The target was a MazG-like domain-containing protein of the NTP pyrophosphohydrolase family, from Bacillota. Its site was a largely helical surface of nonpolar, small and charged side chains, flanked by a loop at each end.

Target sequence: MKGRIKVNLQHIQELVESFTKSKGMNSDVNVRVIDLASEVGELSKEVLKGTNYGNKDFKKTEQWDSEIGDVLFSLICLANESNTSLEDCLKQVLNKYKERFASSGNMGSGK

The starting design was a helical minibinder of 94 residues: MSKKQRIVALKIEMDKIMLGGDIRNEQQAEEAAERIRRLIRELARALRRVGRSTTDPELIRIIRKIQRFLDDFDPEEWLRKLLERFREEERHHH

This is the structural model for those sequences.
């Protein structure tokens, strides 16, 4: 019986890094931050469309998933150019949130 | 502030105003549209300045992407759509 193939953030970062190297998309952190700001702007435009400029509750547009993907791709590129482990960053943030909720006196089991 | 940092700052300010979270009436909407028009001009200039001084192909691609965003964004349609909201609220006052 084969174990399941597990996709994690480290593997995804490596895939994106290989892709960007093969396409000549590497650049410095300042350039990657410009790209991320650009992609957040594209996503923001989809929020305007999905709310009809604030007139209705949000509904996903046809391009919503693509724009989410572009933001994620751009963030991964920034992380790669800064030698940043997204998995480690996310673990730190999740632990911070768990400790906030644990401040209500809840003791974890086991250890 | 560096030329690249200025692009980021202008883009963030434009997107913040574009989402309209702080706009509560017709006068504020018109003031925000004027700010967007100015930010578009300032950002277009900043992009051209950096584009002329760089040979980085990835930066050139990103600059062109932002230029297309600016070309496609119509501040007059944005304003018109936003004003419809406030004018419809007035019509419910009978």
């Amino acid at each position: 019986m084969k174990g399941r193939i597990k996709v994690n953030l480290q593997h995804i970062q490596e895939l994106v890094e290989s892709f960007t190297k093969s396409k000549g998309m590497n650049s410095d952190v300042n350039v990657r931050v410009i790209d991320l700001a650009s992609e957040v702007g594209e996503l923001s435009k989809e929020v305007l469309k999905g709310t009809n400029y604030g007139n209705k509750d949000f509904k996903k547009t046809e391009q919503w998933d693509s724009e989410i993907g572009d933001v994620l791709f751009s963030l991964i590129c920034l992380a790669n150019e800064s030698n940043t482990s997204l998995e480690d960053c996310l673990k730190q943030v999740l632990n911070k949130y768990k400790e906030r909720f644990a401040s209500s006196g809840n003791m974890g089991s086991g250890k | 502030m560096s030329k690249k940092q200025r692009i980021v700052a202008l883009k963030i300010e434009m997107d913040k105003i574009m989402l309209g979270g702080d706009i509560r009436n017709e006068q504020q909407a018109e003031e925000a549209a004027e700010r967007i028009r100015r930010l578009i001009r300032e950002l277009a200039r900043a992009l051209r300045r950096v584009g002329r001084s760089t040979t980085d192909p990835e930066l050139i691609r990103i600059i062109r992407k932002i230029q297309r965003f600016l070309d496609d964004f119509d501040p007059e349609e944005w304003l018109r759509k936003l004003l419809e909201r406030f004018r419809e609220e007035e019509r419910h006052h009978h």

All structures and binding effects were computed rather than measured, and could be mistaken. Each variant carried replacements in the binder and was compared with the incumbent, the best design so far.

## Variant 1: L19Y, E58Q

Binder Leu19 lay against target Ser44 and Val47, while binder Glu58 touched target Met25 and Ser27 and formed a salt bridge with Arg32. In silico, L19Y with E58Q lowered affinity sharply. No reliable pose emerged, so the contacts could not show whether the added bulk or the lost charge mattered.

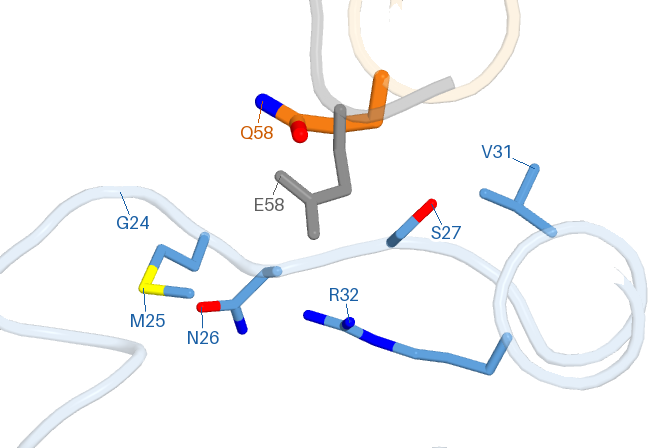
E58Q is shown near target Met25, Ser27 and Arg32, with the old side chain gray, the new one orange and target residues blue. Dashes in these pictures mark polar contacts in a single prediction; the description keeps to bonds found in a majority of the models.

## Variant 2: L19M, K65L, K81P

Leu19 was replaced again, along with binder Lys65, which paired with target Asp35 and Glu39, and Lys81, which rested on target Tyr53. The predicted hold on the target became much looser, and the binder could not be placed with confidence. Leucine cannot form salt bridges and proline tends to break helices, so either may have contributed.

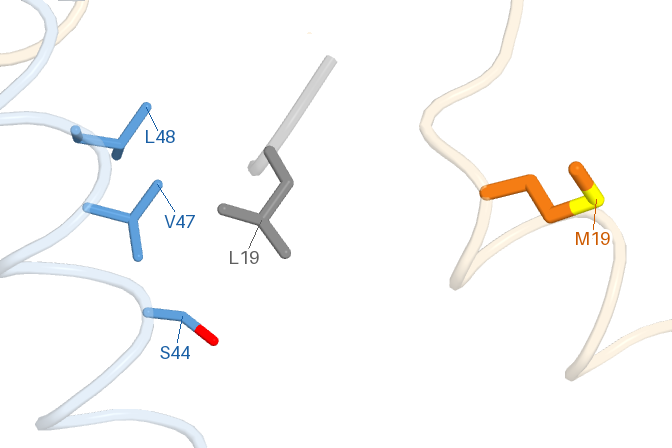
L19M is shown near target Ser44, Val47 and Leu48, with the variant laid onto the incumbent's pose.

## Variant 3: M18V, R61Y, K81L

Binder Met18 touched target Ser44 and Leu48, Arg61 paired with target Asp35 close to Arg32, and Lys81 met target Tyr53. The variant probably bound far worse, according to the prediction. Leu81 kept its partner, but Val18 reached only Leu48 and Tyr61 made no lasting contact. Binder Lys4 and Phe69 also lost contacts, suggesting a widespread loosening.

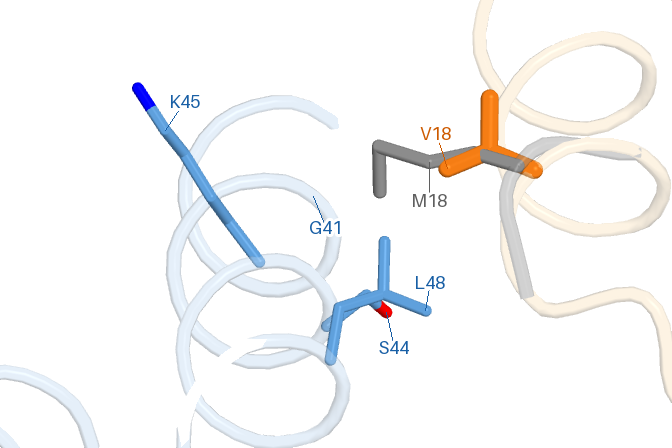
M18V is shown near target Ser44 and Leu48.

## Variant 4: K4Q, I66N

Binder Lys4 formed a salt bridge with target Asp28 and touched Ile34, while binder Ile66 covered target Ser38. The model suggested that K4Q with I66N left affinity lower than before. Gln4 kept only Ile34, and Asn66 hydrogen-bonded to Ser38. That bond may not have repaid the loss of an ion pair and nonpolar packing.

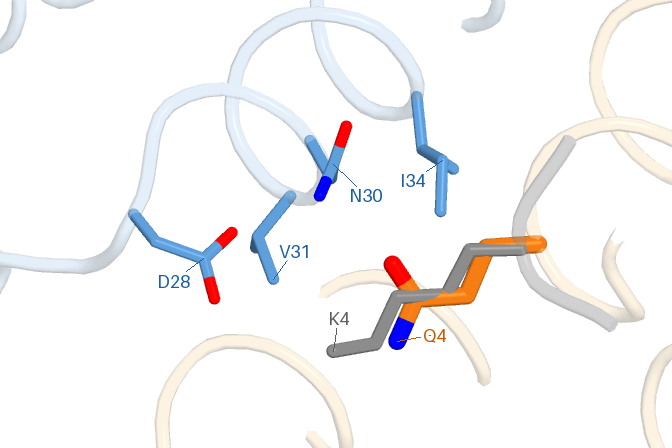
K4Q is shown near target Asp28 and Ile34.

## Variant 5: K4L, D15I, I62V

Besides Lys4, this variant replaced binder Asp15, which grazed target Ala37, Val40 and Gly41, and Ile62, which lay on target Ile34 and Asp35. The model returned essentially unaltered binding, and the starting design remained the incumbent. Leu4 exchanged the salt bridge for contact with target Asn30, Ile15 settled onto Val40 and Gly41, and Val62 kept both partners. Gains and losses may have cancelled.

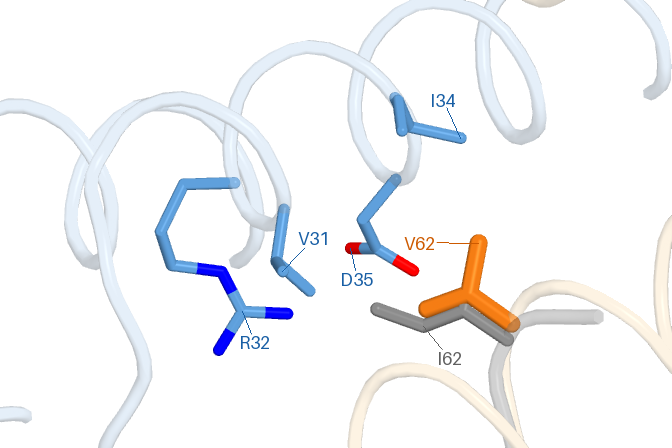
I62V is shown near target Ile34 and Asp35.

## Variant 6: D56E, R61K, K81I

Binder Asp56 hydrogen-bonded to target Ser27, Arg61 paired with target Asp35, and Lys81 touched target Tyr53. Predicted binding went down steeply. Ile81 stayed on Tyr53, but Lys61 disengaged, and Glu56 lost the hydrogen bond and approached target Asp28, which no longer paired with binder Lys4. Preserving charge was apparently insufficient where polar contacts depended on side-chain length and shape.

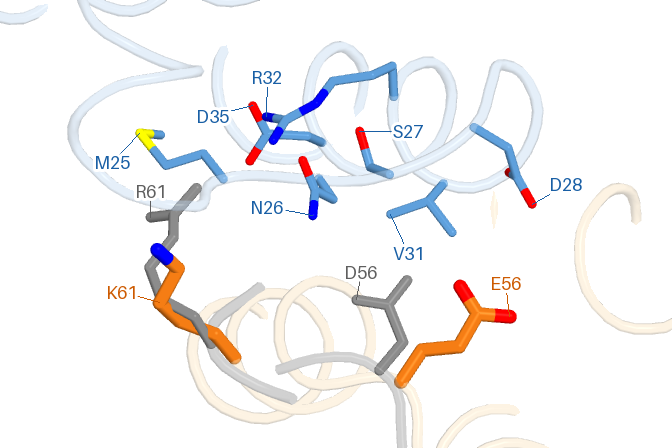
D56E and R61K are shown near target Ser27, Asp28, Arg32 and Asp35.

## Variant 7: K4Y, D15I

Binder Lys4, which engaged target Asp28 and Ile34, became tyrosine, and Asp15, which skimmed the target helix, again became isoleucine. In silico, the pair raised affinity, and this variant became the incumbent.

Tyr4 lay against target Asn30 and Ile34, and Ile15 covered target Val40 and Gly41. Binder Ile7, Met18 and Leu19 gained contacts with target Ile34, Lys45 and Leu48, respectively. Glycine leaves a shallow hollow on a helix, which a nonpolar side chain plausibly filled better than a carboxylate. Yet D15I had brought no net gain in variant 5, so the credit belonged to the combination.

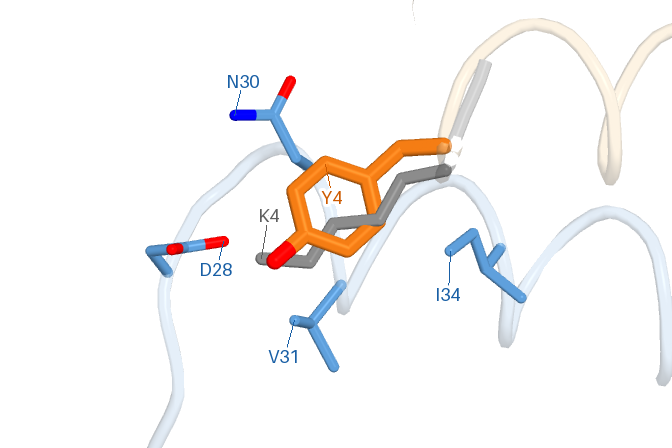
K4Y is shown near target Asp28, Asn30 and Ile34.

## Variant 8: I15L, E58S

Binder Ile15 now covered target Val40 and Gly41, while Glu58 still engaged target Met25, Ser27 and Arg32. With I15L and E58S, the modelled hold was far looser. Leu15 kept both partners, but Ser58 only brushed the target loop and had no salt bridge. That loss seemed the likelier cause, although binder Ile7, Met18 and Phe69 also shed contacts.

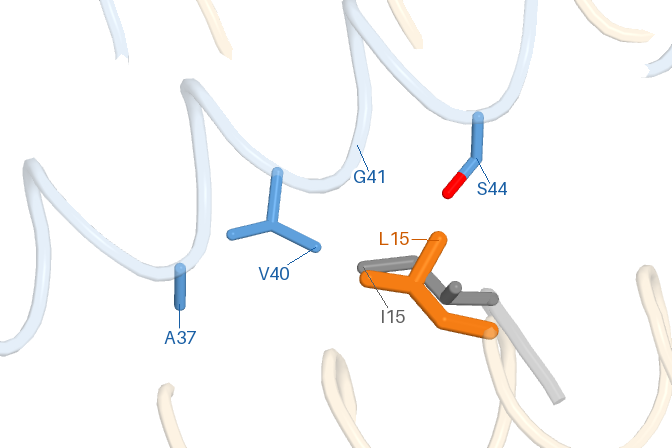
I15L is shown near target Val40 and Gly41.

## Variant 9: L59N, R61W

Binder Leu59 rested on target Val31, and in this incumbent Arg61 merely grazed target Met25. The L59N, R61W variant was expected to bind far worse. It gave no dependable pose, leaving a polar amide beside valine and the bulk of tryptophan as untested explanations.

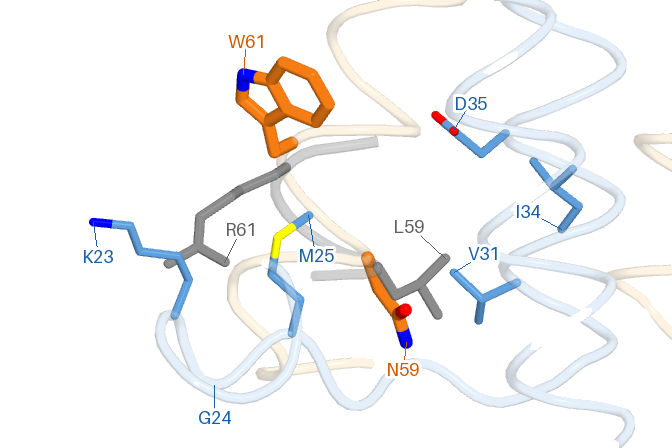
R61W and L59N are shown near target Met25, Val31 and Asp35.

## Variant 10: I15Q, E58L

Binder Ile15, on target Val40 and Gly41, became polar, while Glu58, the partner of target Arg32, became nonpolar. The model suggested much lower affinity than before. Gln15 hydrogen-bonded to the Gly41 backbone but left Val40. Leu58 touched target Val31 instead of Met25, Ser27 and Arg32. The new contacts apparently could not make up for the old ones.

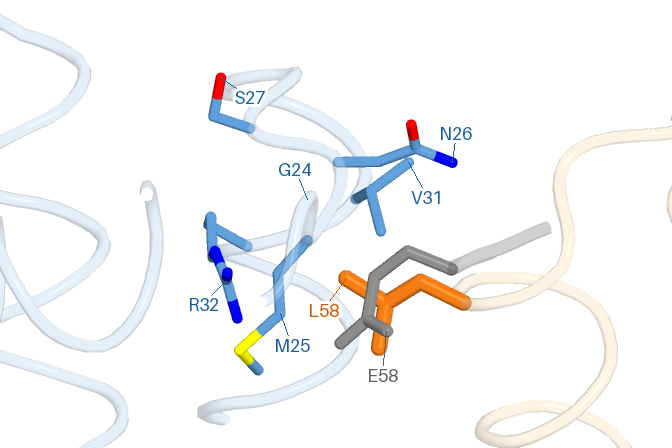
E58L is shown near target Met25, Ser27, Val31 and Arg32.

## Variant 11: I7L, V8F, L59F

Binder Ile7 touched target Ile34, Val8 met target Val33 and Ile34, and Leu59 met target Val31. The model reported severely impaired binding, with no trustworthy pose to explain it. The two aromatic rings may have crowded a patch that suited smaller aliphatic groups.

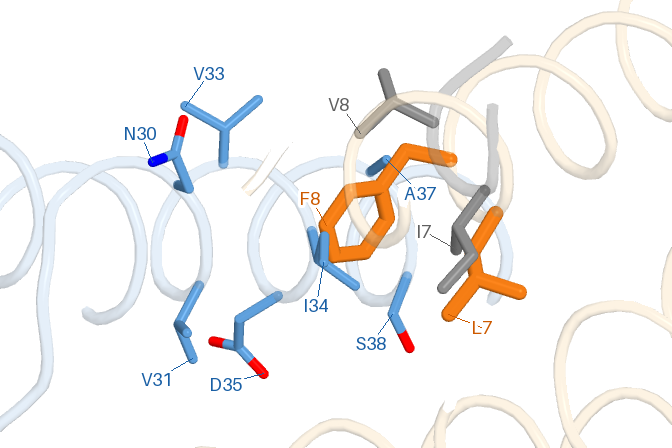
V8F and I7L are shown near target Val33 and Ile34, with the variant laid onto the incumbent's pose.

## Variant 12: K11Q, R35E, L82I

Binder Lys11 lay on target Ala37, binder Arg35 in the second helix had no lasting target contact, and Leu82 scarcely reached target Tyr53. Predicted binding went up, and all three replacements passed into the new incumbent.

Gln11 kept Ala37 and hydrogen-bonded to the backbone of target Ile34. Ile82 closed against Tyr53, although binder Arg85 left target Asn55. The new bond and packing were plausible causes, but none of the replacements was tested alone, and binder Glu35, still without steady contact, could have acted indirectly.

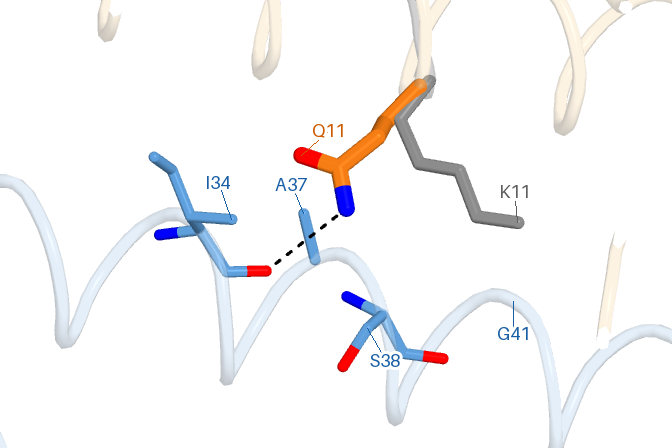
K11Q is shown near target Ile34 and Ala37.

## Variant 13: I7G, D56M, K65N

Binder Ile7 touched target Ile34, Asp56 bonded to target Ser27, and Lys65 bridged target Asp35 and Glu39. In silico, these replacements lowered affinity greatly. The binder shifted, Gly7 and Met56 lost steady contact, and Gln11 lost its backbone bond. Asn65 hydrogen-bonded to target Ser38 and Glu39, perhaps a poor substitute for a positive charge between two acids.

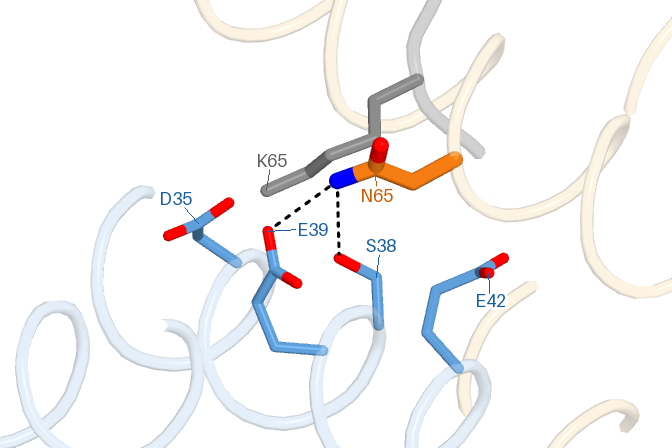
K65N is shown near target Asp35, Ser38 and Glu39.

## Variant 14: Q11I, I82A

Binder Gln11 bonded to the backbone of target Ile34 and touched Ala37, while binder Ile82 met target Tyr53. With Q11I and I82A, the computed hold was looser. Ile11 touched target Ala37 and Ser38 but could not form the side-chain hydrogen bond, and Ala82 fell short of Tyr53. This supported the interpretation of variant 12 without separating the two positions.

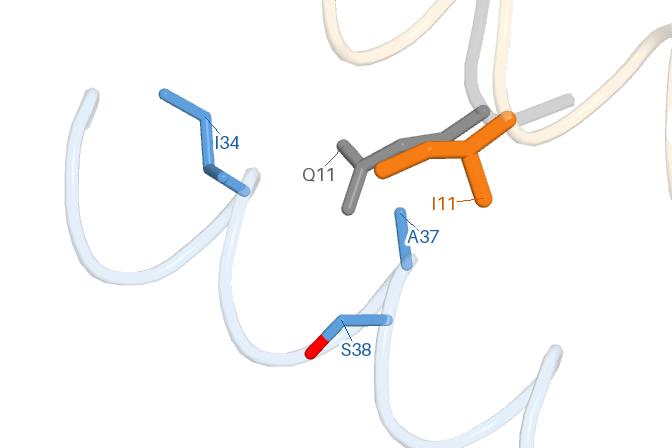
Q11I is shown near target Ile34, Ala37 and Ser38.

## Variant 15: V8L, L19I

Binder Val8 lay on target Val33 and Ile34, and Leu19 on target Ser44, Val47 and Leu48. The variant was predicted to bind about equally and was not kept. Leu8 retained only Val33, and Ile19 only Ser44. The thinner contacts did not explain the result, which suggested some tolerance for similar aliphatic residues.

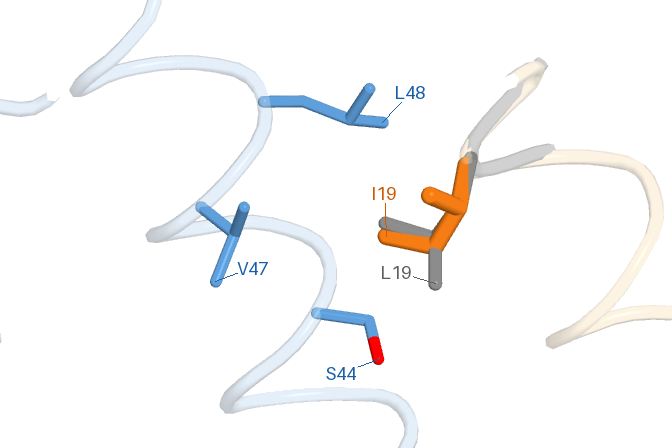
L19I is shown near target Ser44, Val47 and Leu48.

## Variant 16: M18W, R61V

Binder Met18 touched target Ser44 and Lys45, while Arg61 sat near the like charge of target Arg32. The model suggested that M18W with R61V left affinity lower. Trp18 reached target Gly41 and Leu48 and hydrogen-bonded to Ser44, but left Lys45, and Val61 had no steady partner. An added bond and a relieved repulsion offered no clear reason for the decline.

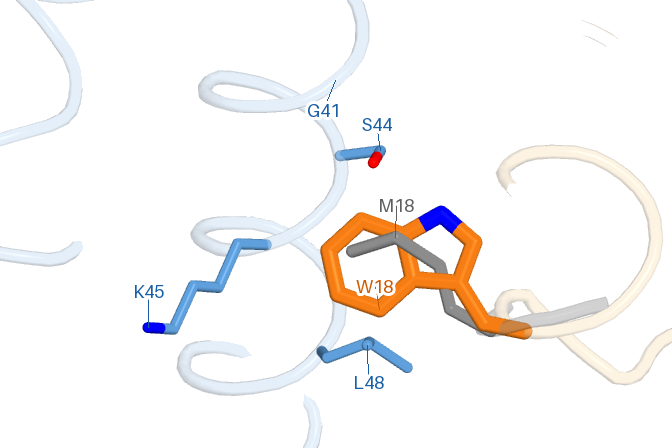
M18W is shown near target Gly41, Ser44, Lys45 and Leu48.

## Variant 17: Y4K, K16R, I60L

Binder Tyr4 rested on target Asn30 and Ile34, whereas binder Lys16 and Ile60 made no lasting target contact. Modelled binding was essentially unaltered, and the incumbent stayed. Arg16 and Leu60 remained unengaged. Lys4 regained its salt bridge with target Asp28 and lay along Asn30, Val31 and Ile34, suggesting that tyrosine was dispensable in this background.

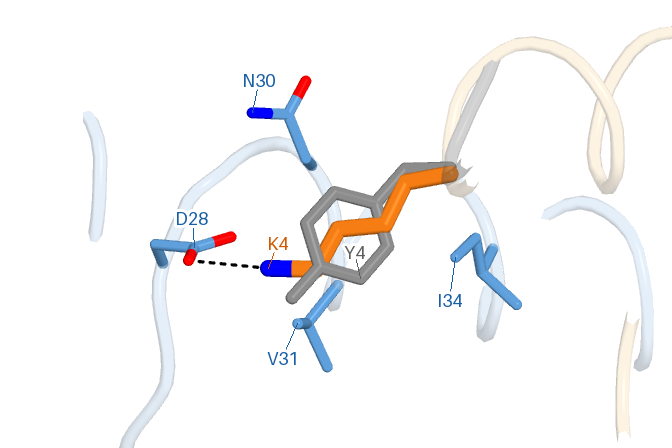
Y4K is shown near target Asp28, Asn30, Val31 and Ile34.

## Variant 18: T55G, K81G, E84Q

Binder Thr55 had no steady target partner, Lys81 lay on target Tyr53, and Glu84 brushed target Asn52 and Asn55. Predicted binding stayed about level, and the replacements were not kept. The Gly81 backbone hydrogen-bonded to Asn55 and Gln84 to Asn52, while binder Gly55 remained unengaged. These bonds may have offset the lost lysine packing and a lost bond from binder Arg85 to the Tyr53 backbone.

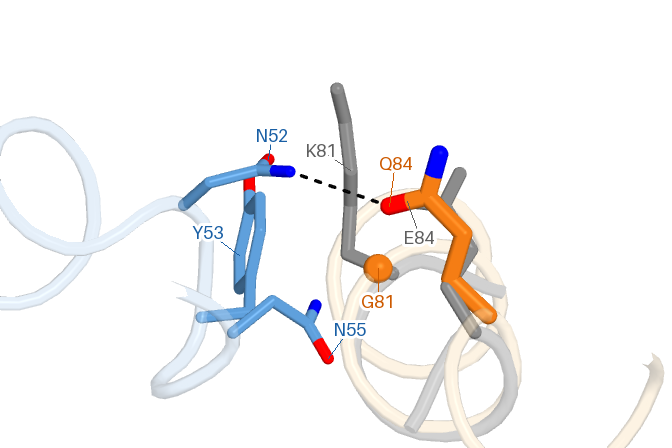
K81G and E84Q are shown near target Asn52, Tyr53 and Asn55.

## Variant 19: L59A, F69V

Binder Leu59 touched target Val31, and Phe69 spanned target Gly41, Glu42 and Lys45. In silico, L59A with F69V lowered affinity. Ala59 still met Val31, but Val69 reached only Glu42, and binder Leu19 lost target Val47. The smaller side chains probably buried less of the target helix.

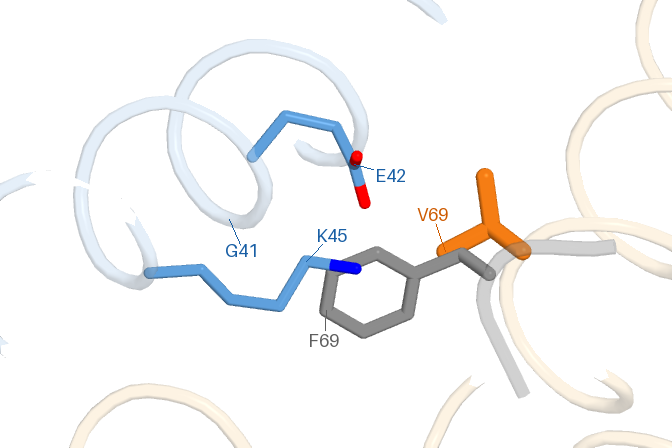
F69V is shown near target Gly41, Glu42 and Lys45.

## The resulting design

The best design was variant 12, which carried K4Y, K11Q, D15I, R35E and L82I. It had a confidently modelled interface and was predicted to bind far better than the start.

Final sequence: MSKYQRIVALQIEMIKIMLGGDIRNEQQAEEAAEEIRRLIRELARALRRVGRSTTDPELIRIIRKIQRFLDDFDPEEWLRKILERFREEERHHH

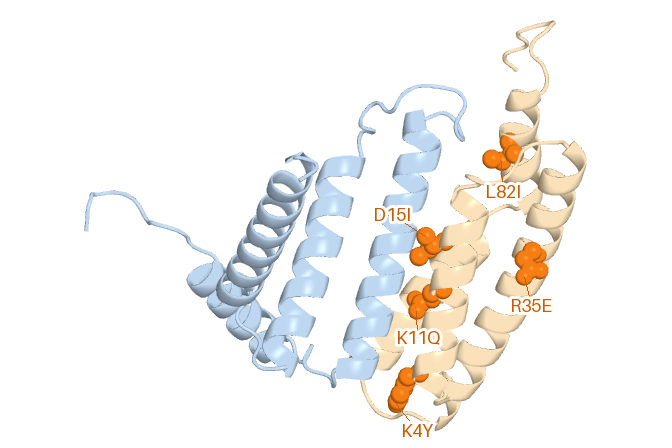
The final complex is shown with the target pale blue, the binder pale orange and side chains that differ from the start as orange spheres.

The predictions favored nonpolar packing along the target helix. This came from aliphatic residues at binder positions 7, 8 and 59 around target Val31, Val33 and Ile34, isoleucine at 15 over target Val40 and Gly41, and binder Met18, Leu19, Ile62, Ile66 and Phe69. Binder position 4 accepted tyrosine or lysine, and Trp78 and Ile82 met target Tyr53.

They also favored precisely placed polar groups: binder Gln11 at the backbone of target Ile34, Asp56 at target Ser27, Glu58 opposite target Arg32, and Lys65 between target Asp35 and Glu39. Because replacements came in groups, the cautions were inferences. The predictions argued against disturbing those polar contacts, replacing binder Met18 or Arg61, shrinking Phe69, putting polar residues at binder positions 15, 59 or 66, or introducing aromatic rings at 8, 19 or 59.